A single arginine, near the end of a target helix, meets the starting binder in three ways: through a salt bridge, through side-chain packing and through a hydrogen bond to its backbone. Beyond it runs a largely hydrophobic tail. The target is the phage gp6-like head-tail connector protein from Paracoccus, and the binder is an 85-residue miniprotein that engages it with two helices.

Target sequence: MIISLGEMRDDLRVTSDAEDAQILSYMQAAQSMIEGWIGRPVYRSIEDLPLVGAPDYDPYQIVADGAIVVALKKLVNSMYDEERGASGSTSEDAVPPASVRALLARYRVFYRLPVVPISGVL

Starting binder sequence: SRKAQLQELIRPLRILLKGLQSNLINHKADAIETAQAVKDAKNDGDKFLQGLFEANLKDVNQKIADTKAKIAETKRYIKEAKSKL

The predicted pose of the binder on its target:
Amino acid sequence: MIISLGEMRDDLRVTSDAEDAQILSYMQAAQSMIEGWIGRPVYRSIEDLPLVGAPDYDPYQIVADGAIVVALKKLVNSMYDEERGASGSTSEDAVPPASVRALLARYRVFYRLPVVPISGVL
Amino acid sequence: SRKAQLQELIRPLRILLKGLQSNLINHKADAIETAQAVKDAKNDGDKFLQGLFEANLKDVNQKIADTKAKIAETKRYIKEAKSKL
């Protein structure tokens, strides 16, 4: 998780642990949506990054920064409010909301560019 | 053969070029959307989100510039290699 459950509760203004399992489920879903949208795995800290050669190493792996944390919080808030009937929006497309997409734009990887050796050309 | 060697070098450059061109299109679309988010945050008076969106737009614009440069470079290498066939 890129933030703690306690930090997420504080953002939601929830004061008890009665909904912890549901909030944790939202946090996992939000992180999966972020990682799917930007095309890269996201980690809490540099200490969590897989080392080069590890089976889960990804050259596009990143550490979450403030914009990614804000994006996660916004997604979890949206899921939390939707389950309590505060929102009438449809979410069938599984595309992040426009404001979340704007937060994530700088991190997106579309086509993973190959390394091309050019020494033989010149 | 020399011709076969050159064609084997050109093929991955063409693949790279297609990937770069696709990335450019996608980055440009993201920039348009992010620029709209900046405008919306300004209209809402949300200075916190405005600052985040502005920083993101700057980085996406840099990605566009870098991608354009890589496209031009890749096209130059393909042209150079083809001139030796």

All structures and binding effects here are computed, and only experiments could confirm them. Each mutant is built on and compared with the reference, the best design so far, which is initially the starting binder.

Problem: True or false: Asn23Ile, in the binder's first helix, strengthens predicted binding.

Solution: False; predicted binding gets much weaker. Asn23 rests against target Tyr111 and hydrogen-bonds to its backbone. Isoleucine keeps the packing and reaches target Leu113, but its side chain cannot form that bond, and binder Leu16 loses target Pro114. The extra hydrophobic contact seems a poor exchange for a polar anchor.

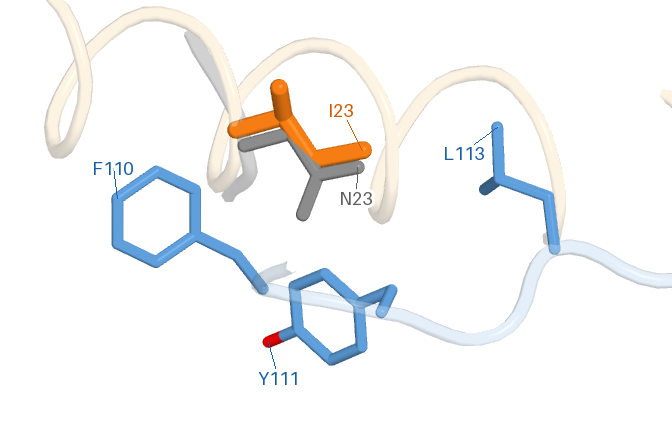
Asn23Ile is shown with the old side chain in gray, the new one in orange, and target Phe110, Tyr111 and Leu113 in blue. These views use one predicted model apiece and draw its polar contacts as dashes; a bond that most other predictions lack is treated as absent in the text.

Problem: Before Leu52Tyr, in the second helix, goes on the order sheet, tell me: is it expected to hurt binding?

Solution: Yes, predicted binding suffers. Leu52 lies against target Val70 and Leu103. Tyrosine gives up Val70, reaches target Ala67 and Arg106, and bonds to the Leu103 backbone. Meanwhile binder Asp30, Phe48 and Phe53 lose target Ala105, Val70 and Ser99, respectively, suggesting that the ring makes room for itself at their expense.

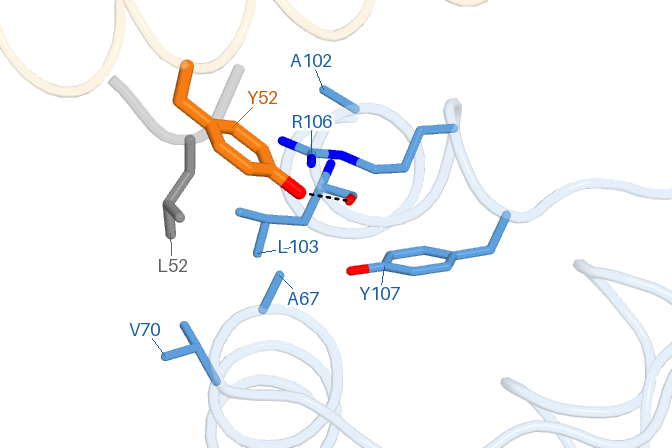
Leu52Tyr is shown among target Ala67, Val70, Leu103 and Arg106.

Problem: What consequence does Asn23Leu have for modelled binding?

Solution: Modelled binding becomes far weaker. The mutant cannot be placed reliably on the target, so there are no new contacts to interpret. Like isoleucine, however, leucine lacks the amide that bonds to the backbone of target Tyr111, which is a plausible cause.

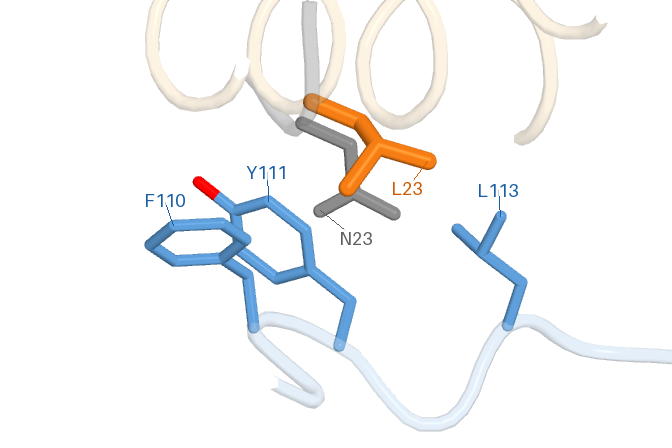
Asn23Leu is shown beside target Phe110, Tyr111 and Leu113.

Problem: True or false: Asn56Tyr, in the second helix, improves computed binding.

Solution: False; computed binding falls sharply. Asn56 bonds to the backbones of target Ala102 and Leu103 while leaning on Arg106. The tyrosine mutant has no trustworthy bound structure, so we can only infer that a large ring fits badly so near the target's main chain.

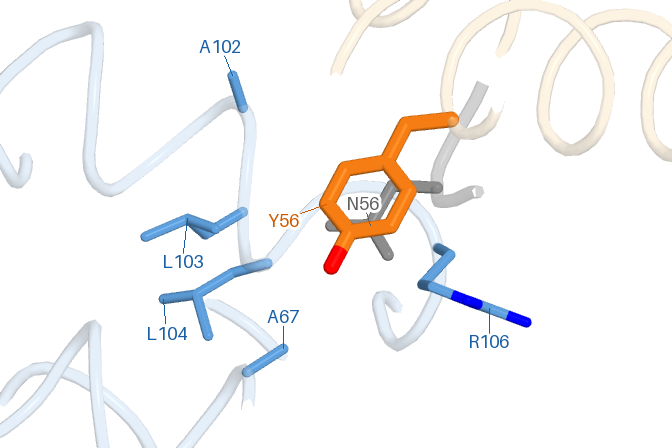
Asn56Tyr is shown with target Ala102, Leu103 and Arg106.

Problem: Before we order Ile15Val with His27Val, both in the first helix, should we expect the pair to hurt binding?

Solution: Yes, binding is predicted to suffer. Binder position 15 only grazes target Tyr111 either way, and valine at 27 still meets target Phe110, as histidine does. Binder Lys63 trades packing against target Arg106 for a bond to the Arg108 backbone. These contacts do not clearly explain the decline, and neither change can be blamed alone.

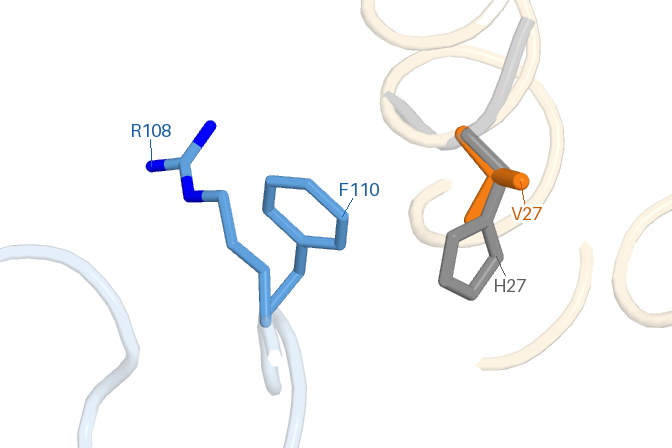
His27Val is shown near target Arg108 and Phe110.

Problem: What does Pro12Leu, in the first helix, do to predicted binding?

Solution: Predicted binding becomes stronger, and this mutant becomes the reference. Both side chains touch target Val116, and the gains appear nearby: binder Arg2 bonds to the backbone of target Val121, binder Leu6 packs against that valine, and binder Leu9 reaches target Ile118. Proline interrupts a helix's hydrogen bonding, so replacing it may let this end settle along the target's tail.

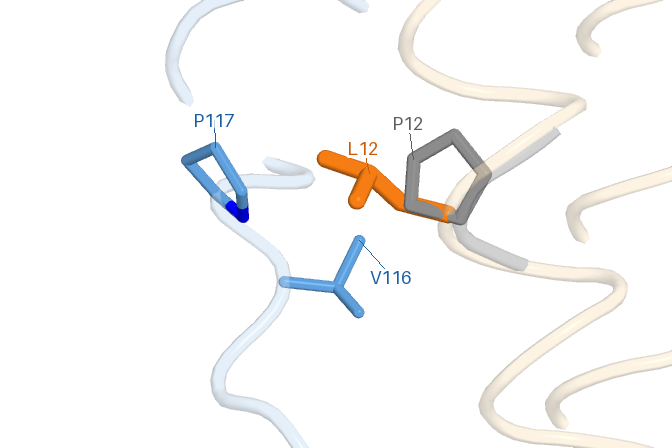
Pro12Leu is shown beside target Val116 and Pro117.

Problem: True or false: Leu52Met with Tyr77Leu, both in the second helix, strengthens modelled binding.

Solution: False; modelled binding is essentially unchanged, and the pair is not kept. In this reference Leu52 touches only target Leu103, while methionine adds target Ala67 and Val70. Leucine at 77 keeps target Ile118 but loses Leu122. The effects might cancel, or both might be small.

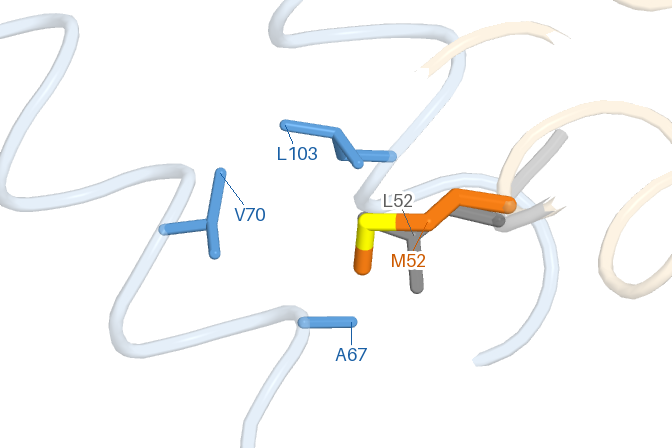
Leu52Met is shown with target Ala67, Val70 and Leu103.

Problem: Before Leu52Phe joins the order, tell me: is it predicted to hurt binding?

Solution: Yes, predicted binding suffers badly. Phenylalanine keeps target Leu103 and adds Ala67, but binder Asp30, Phe48 and Phe53 lose the same contacts as with tyrosine. Two aromatic rings producing the same losses suggest that this spot accommodates rigid bulk poorly.

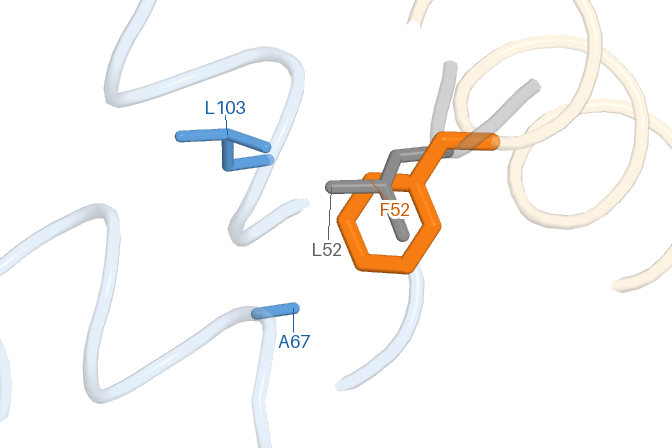
Leu52Phe is shown against target Ala67 and Leu103.

Problem: What consequence do Leu49Phe and Tyr77Arg, together in the second helix, have for computed binding?

Solution: Computed binding becomes weaker. Phenylalanine at 49 keeps target Lys74 and adds Val70 and Leu103. Arginine at 77 bonds to the backbones of target Pro117 and Ile118 but releases Leu122, which binder Gln5 picks up. The contacts that arrived with Pro12Leu disappear, perhaps outweighing the gains, though we cannot say which change is responsible.

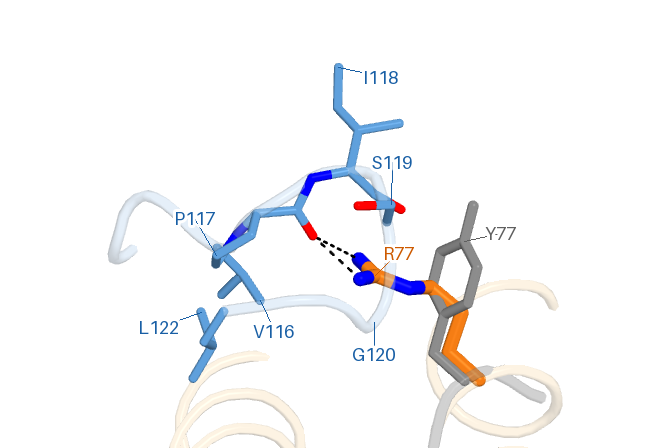
Tyr77Arg is shown alongside target Pro117, Ile118 and Leu122.

Problem: True or false: Asn23Leu strengthens predicted binding now that the reference carries Leu12.

Solution: False; predicted binding is again far weaker. This time we can see leucine lying against target Phe110 and Tyr111, without the backbone bond. Binder Asn26 gains a hydrogen bond to Tyr111, while binder Lys63 stops packing against target Arg106. Every hydrophobic replacement tried at 23 points to the value of the asparagine's bond.

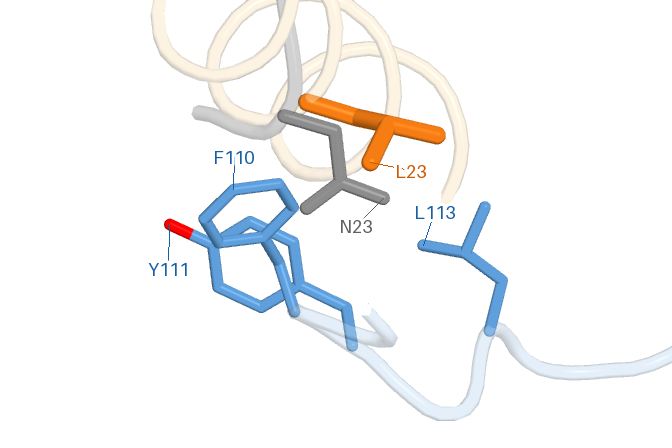
Asn23Leu is shown with target Phe110, Tyr111 and Leu113.

Problem: Before I order Tyr77Leu alone, should I expect it to hurt binding?

Solution: No, it is predicted to be essentially neutral, and the reference stands. Leucine holds target Ile118 and lets go of Leu122, so the tyrosine's longer reach appears dispensable. This also suggests that Leu52Met does little in the earlier pairing.

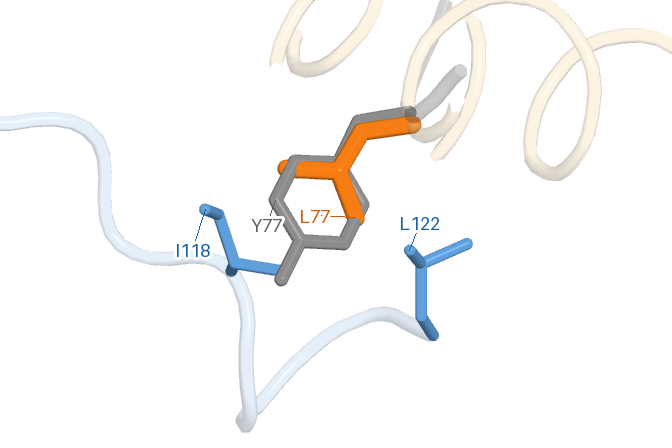
Tyr77Leu is shown near target Ile118 and Leu122.

Problem: What happens to modelled binding when Leu49Met accompanies Leu52Met?

Solution: Modelled binding becomes stronger, and both changes enter the reference. Met49 keeps target Lys74 and adds Leu103, while Met52 extends from target Leu103 to Ala67 and Val70. Binder Asn56 loses its bond to the target Ala102 backbone. Flexible, unbranched side chains may follow this surface better than rings do, but Met49 is untested alone, so the credit goes to the pair.

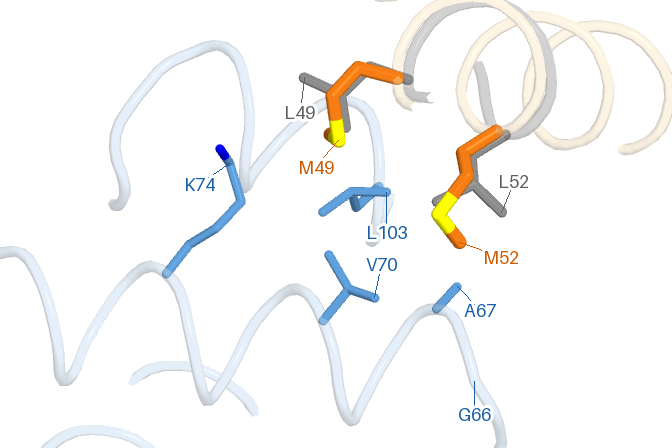
Leu49Met and Leu52Met are shown among target Gly66, Ala67, Val70, Lys74 and Leu103.

Problem: True or false: Glu33Trp, in the first helix, strengthens computed binding.

Solution: False; computed binding gets weaker. Glu33 forms a salt bridge with target Arg101, whereas tryptophan hardly brushes it. An aromatic ring can stack against arginine, but here it apparently supplies nothing to replace the charge pair.

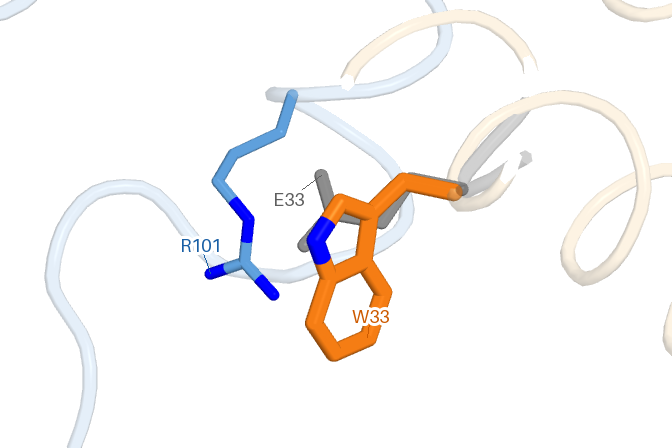
Glu33Trp is shown beside target Arg101.

Problem: Before Asp30Trp and Asn56Asp, one in each helix, go on the order sheet together, are they expected to hurt binding?

Solution: Yes, predicted binding suffers greatly. Tryptophan at 30 keeps target Ala105 and gains Phe110, but forfeits the salt bridge to Arg108. Aspartate at 56 loses the bond to the target Leu103 backbone and merely skims Ala102; unlike asparagine, its charged side chain has no hydrogen to donate to a carbonyl. Both binder methionines lose packing too. Either change could account for the damage.

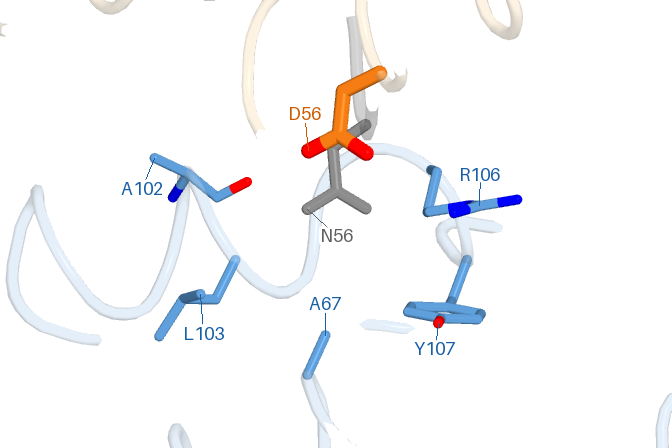
Asn56Asp is shown with target Ala102, Leu103 and Arg106.

Problem: What consequence does Leu12Phe have for predicted binding?

Solution: Essentially none; predicted binding is about the same, and Leu12 stays. Either side chain rests on target Val116. This fits the idea that the earlier gain comes from removing proline more than from leucine's particular shape.

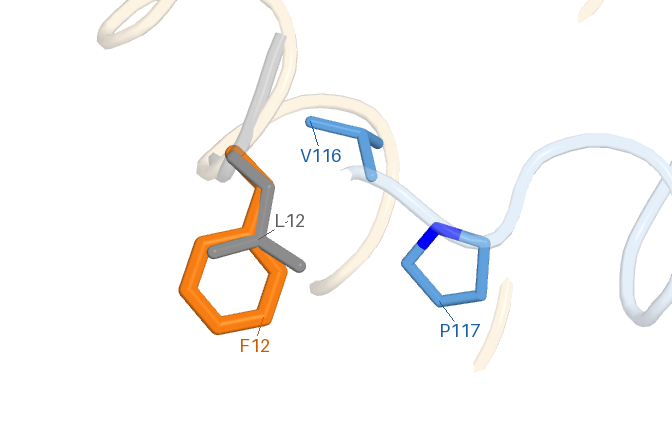
Leu12Phe is shown next to target Val116 and Pro117.

Problem: True or false: Asn56Ser strengthens modelled binding.

Solution: True, modelled binding improves, and serine joins the reference. Asn56 bonds to the target Leu103 backbone; serine bonds instead to the backbones of target Ala102 and Arg106. It still packs against that arginine, although binder Val60 no longer does. A small hydrogen-bond donor seems to suit this space, consistent with the poor showing of bulky tyrosine and of the aspartate-containing pair.

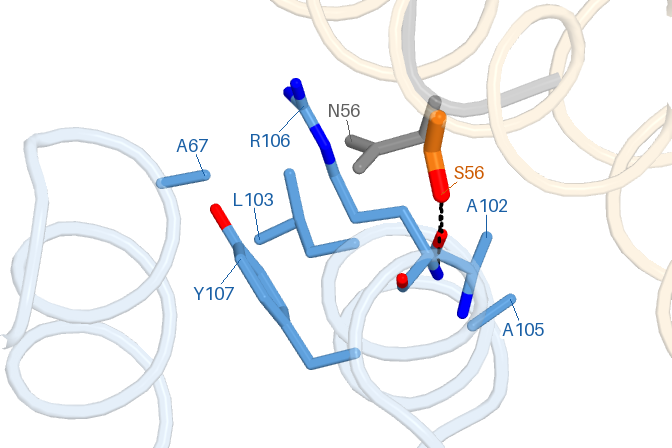
Asn56Ser is shown among target Ala102, Leu103, Ala105 and Arg106.

Problem: Before I order Val60Phe, in the second helix, tell me: is it predicted to hurt binding?

Solution: Yes, predicted binding drops steeply. Val60 touches target Ala105, and phenylalanine reaches Arg106 as well. Binder Ser56, one turn away, then loses both its bond and its packing with that arginine. The ring probably displaces a more valuable interaction than it creates.

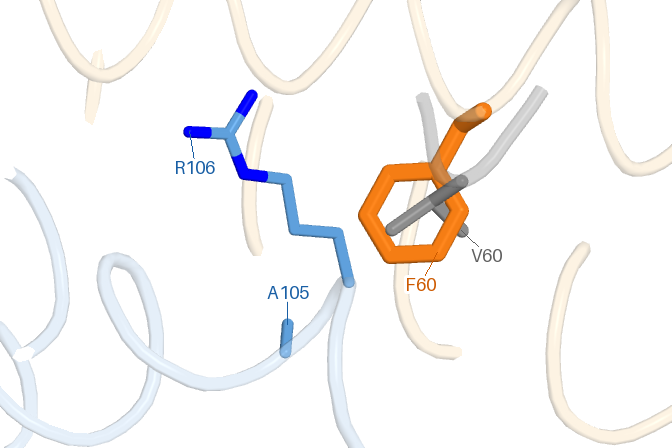
Val60Phe is shown beside target Ala105 and Arg106.

The best design overall carries Pro12Leu, Leu49Met, Leu52Met and Asn56Ser. It is predicted to bind far better than the starting binder, and its interface is modelled with confidence.

Final binder sequence: SRKAQLQELIRLLRILLKGLQSNLINHKADAIETAQAVKDAKNDGDKFMQGMFEASLKDVNQKIADTKAKIAETKRYIKEAKSKL

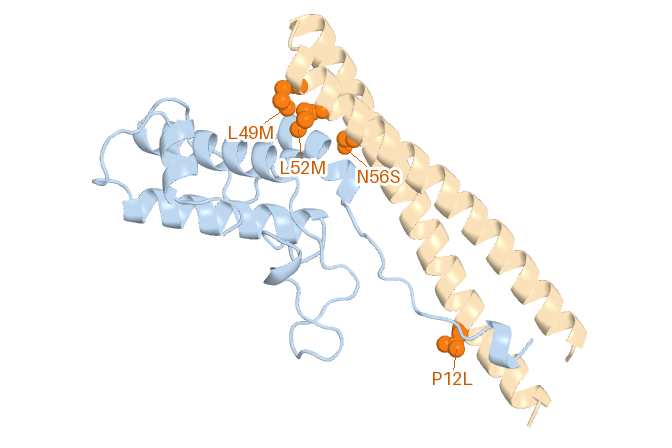
The whole final complex is shown with the target in pale blue, the binder in pale orange and the side chains that differ from the start as orange spheres.

So what does this target want? Along its tail, from Leu113 to Leu122, the predictions favor a hydrophobic helical face, supplied by binder leucines 6, 9, 12, 13, 16 and 20. Position 12 accepts leucine or phenylalanine in place of proline, and position 77 on the other helix accepts tyrosine or leucine. Against target Ala67, Val70, Lys74 and Leu103, they favor paired methionines at binder positions 49 and 52, flanked by Phe48 and Phe53.

Between these patches, the predictions favor precise polar contacts: binder Asn23 for the backbone of target Tyr111, and a small donor, serine, at 56 for the backbones of target Ala102 and Arg106, with binder Asp59 and Lys63 also holding that arginine. They support an acidic residue at 33 opposite target Arg101 and, less certainly, at 30 opposite target Arg108. They argue against hydrophobic replacements at 23 and aromatic rings at 33, 52, 56 or 60, where a new contact, if one forms at all, tends to come at the cost of existing ones.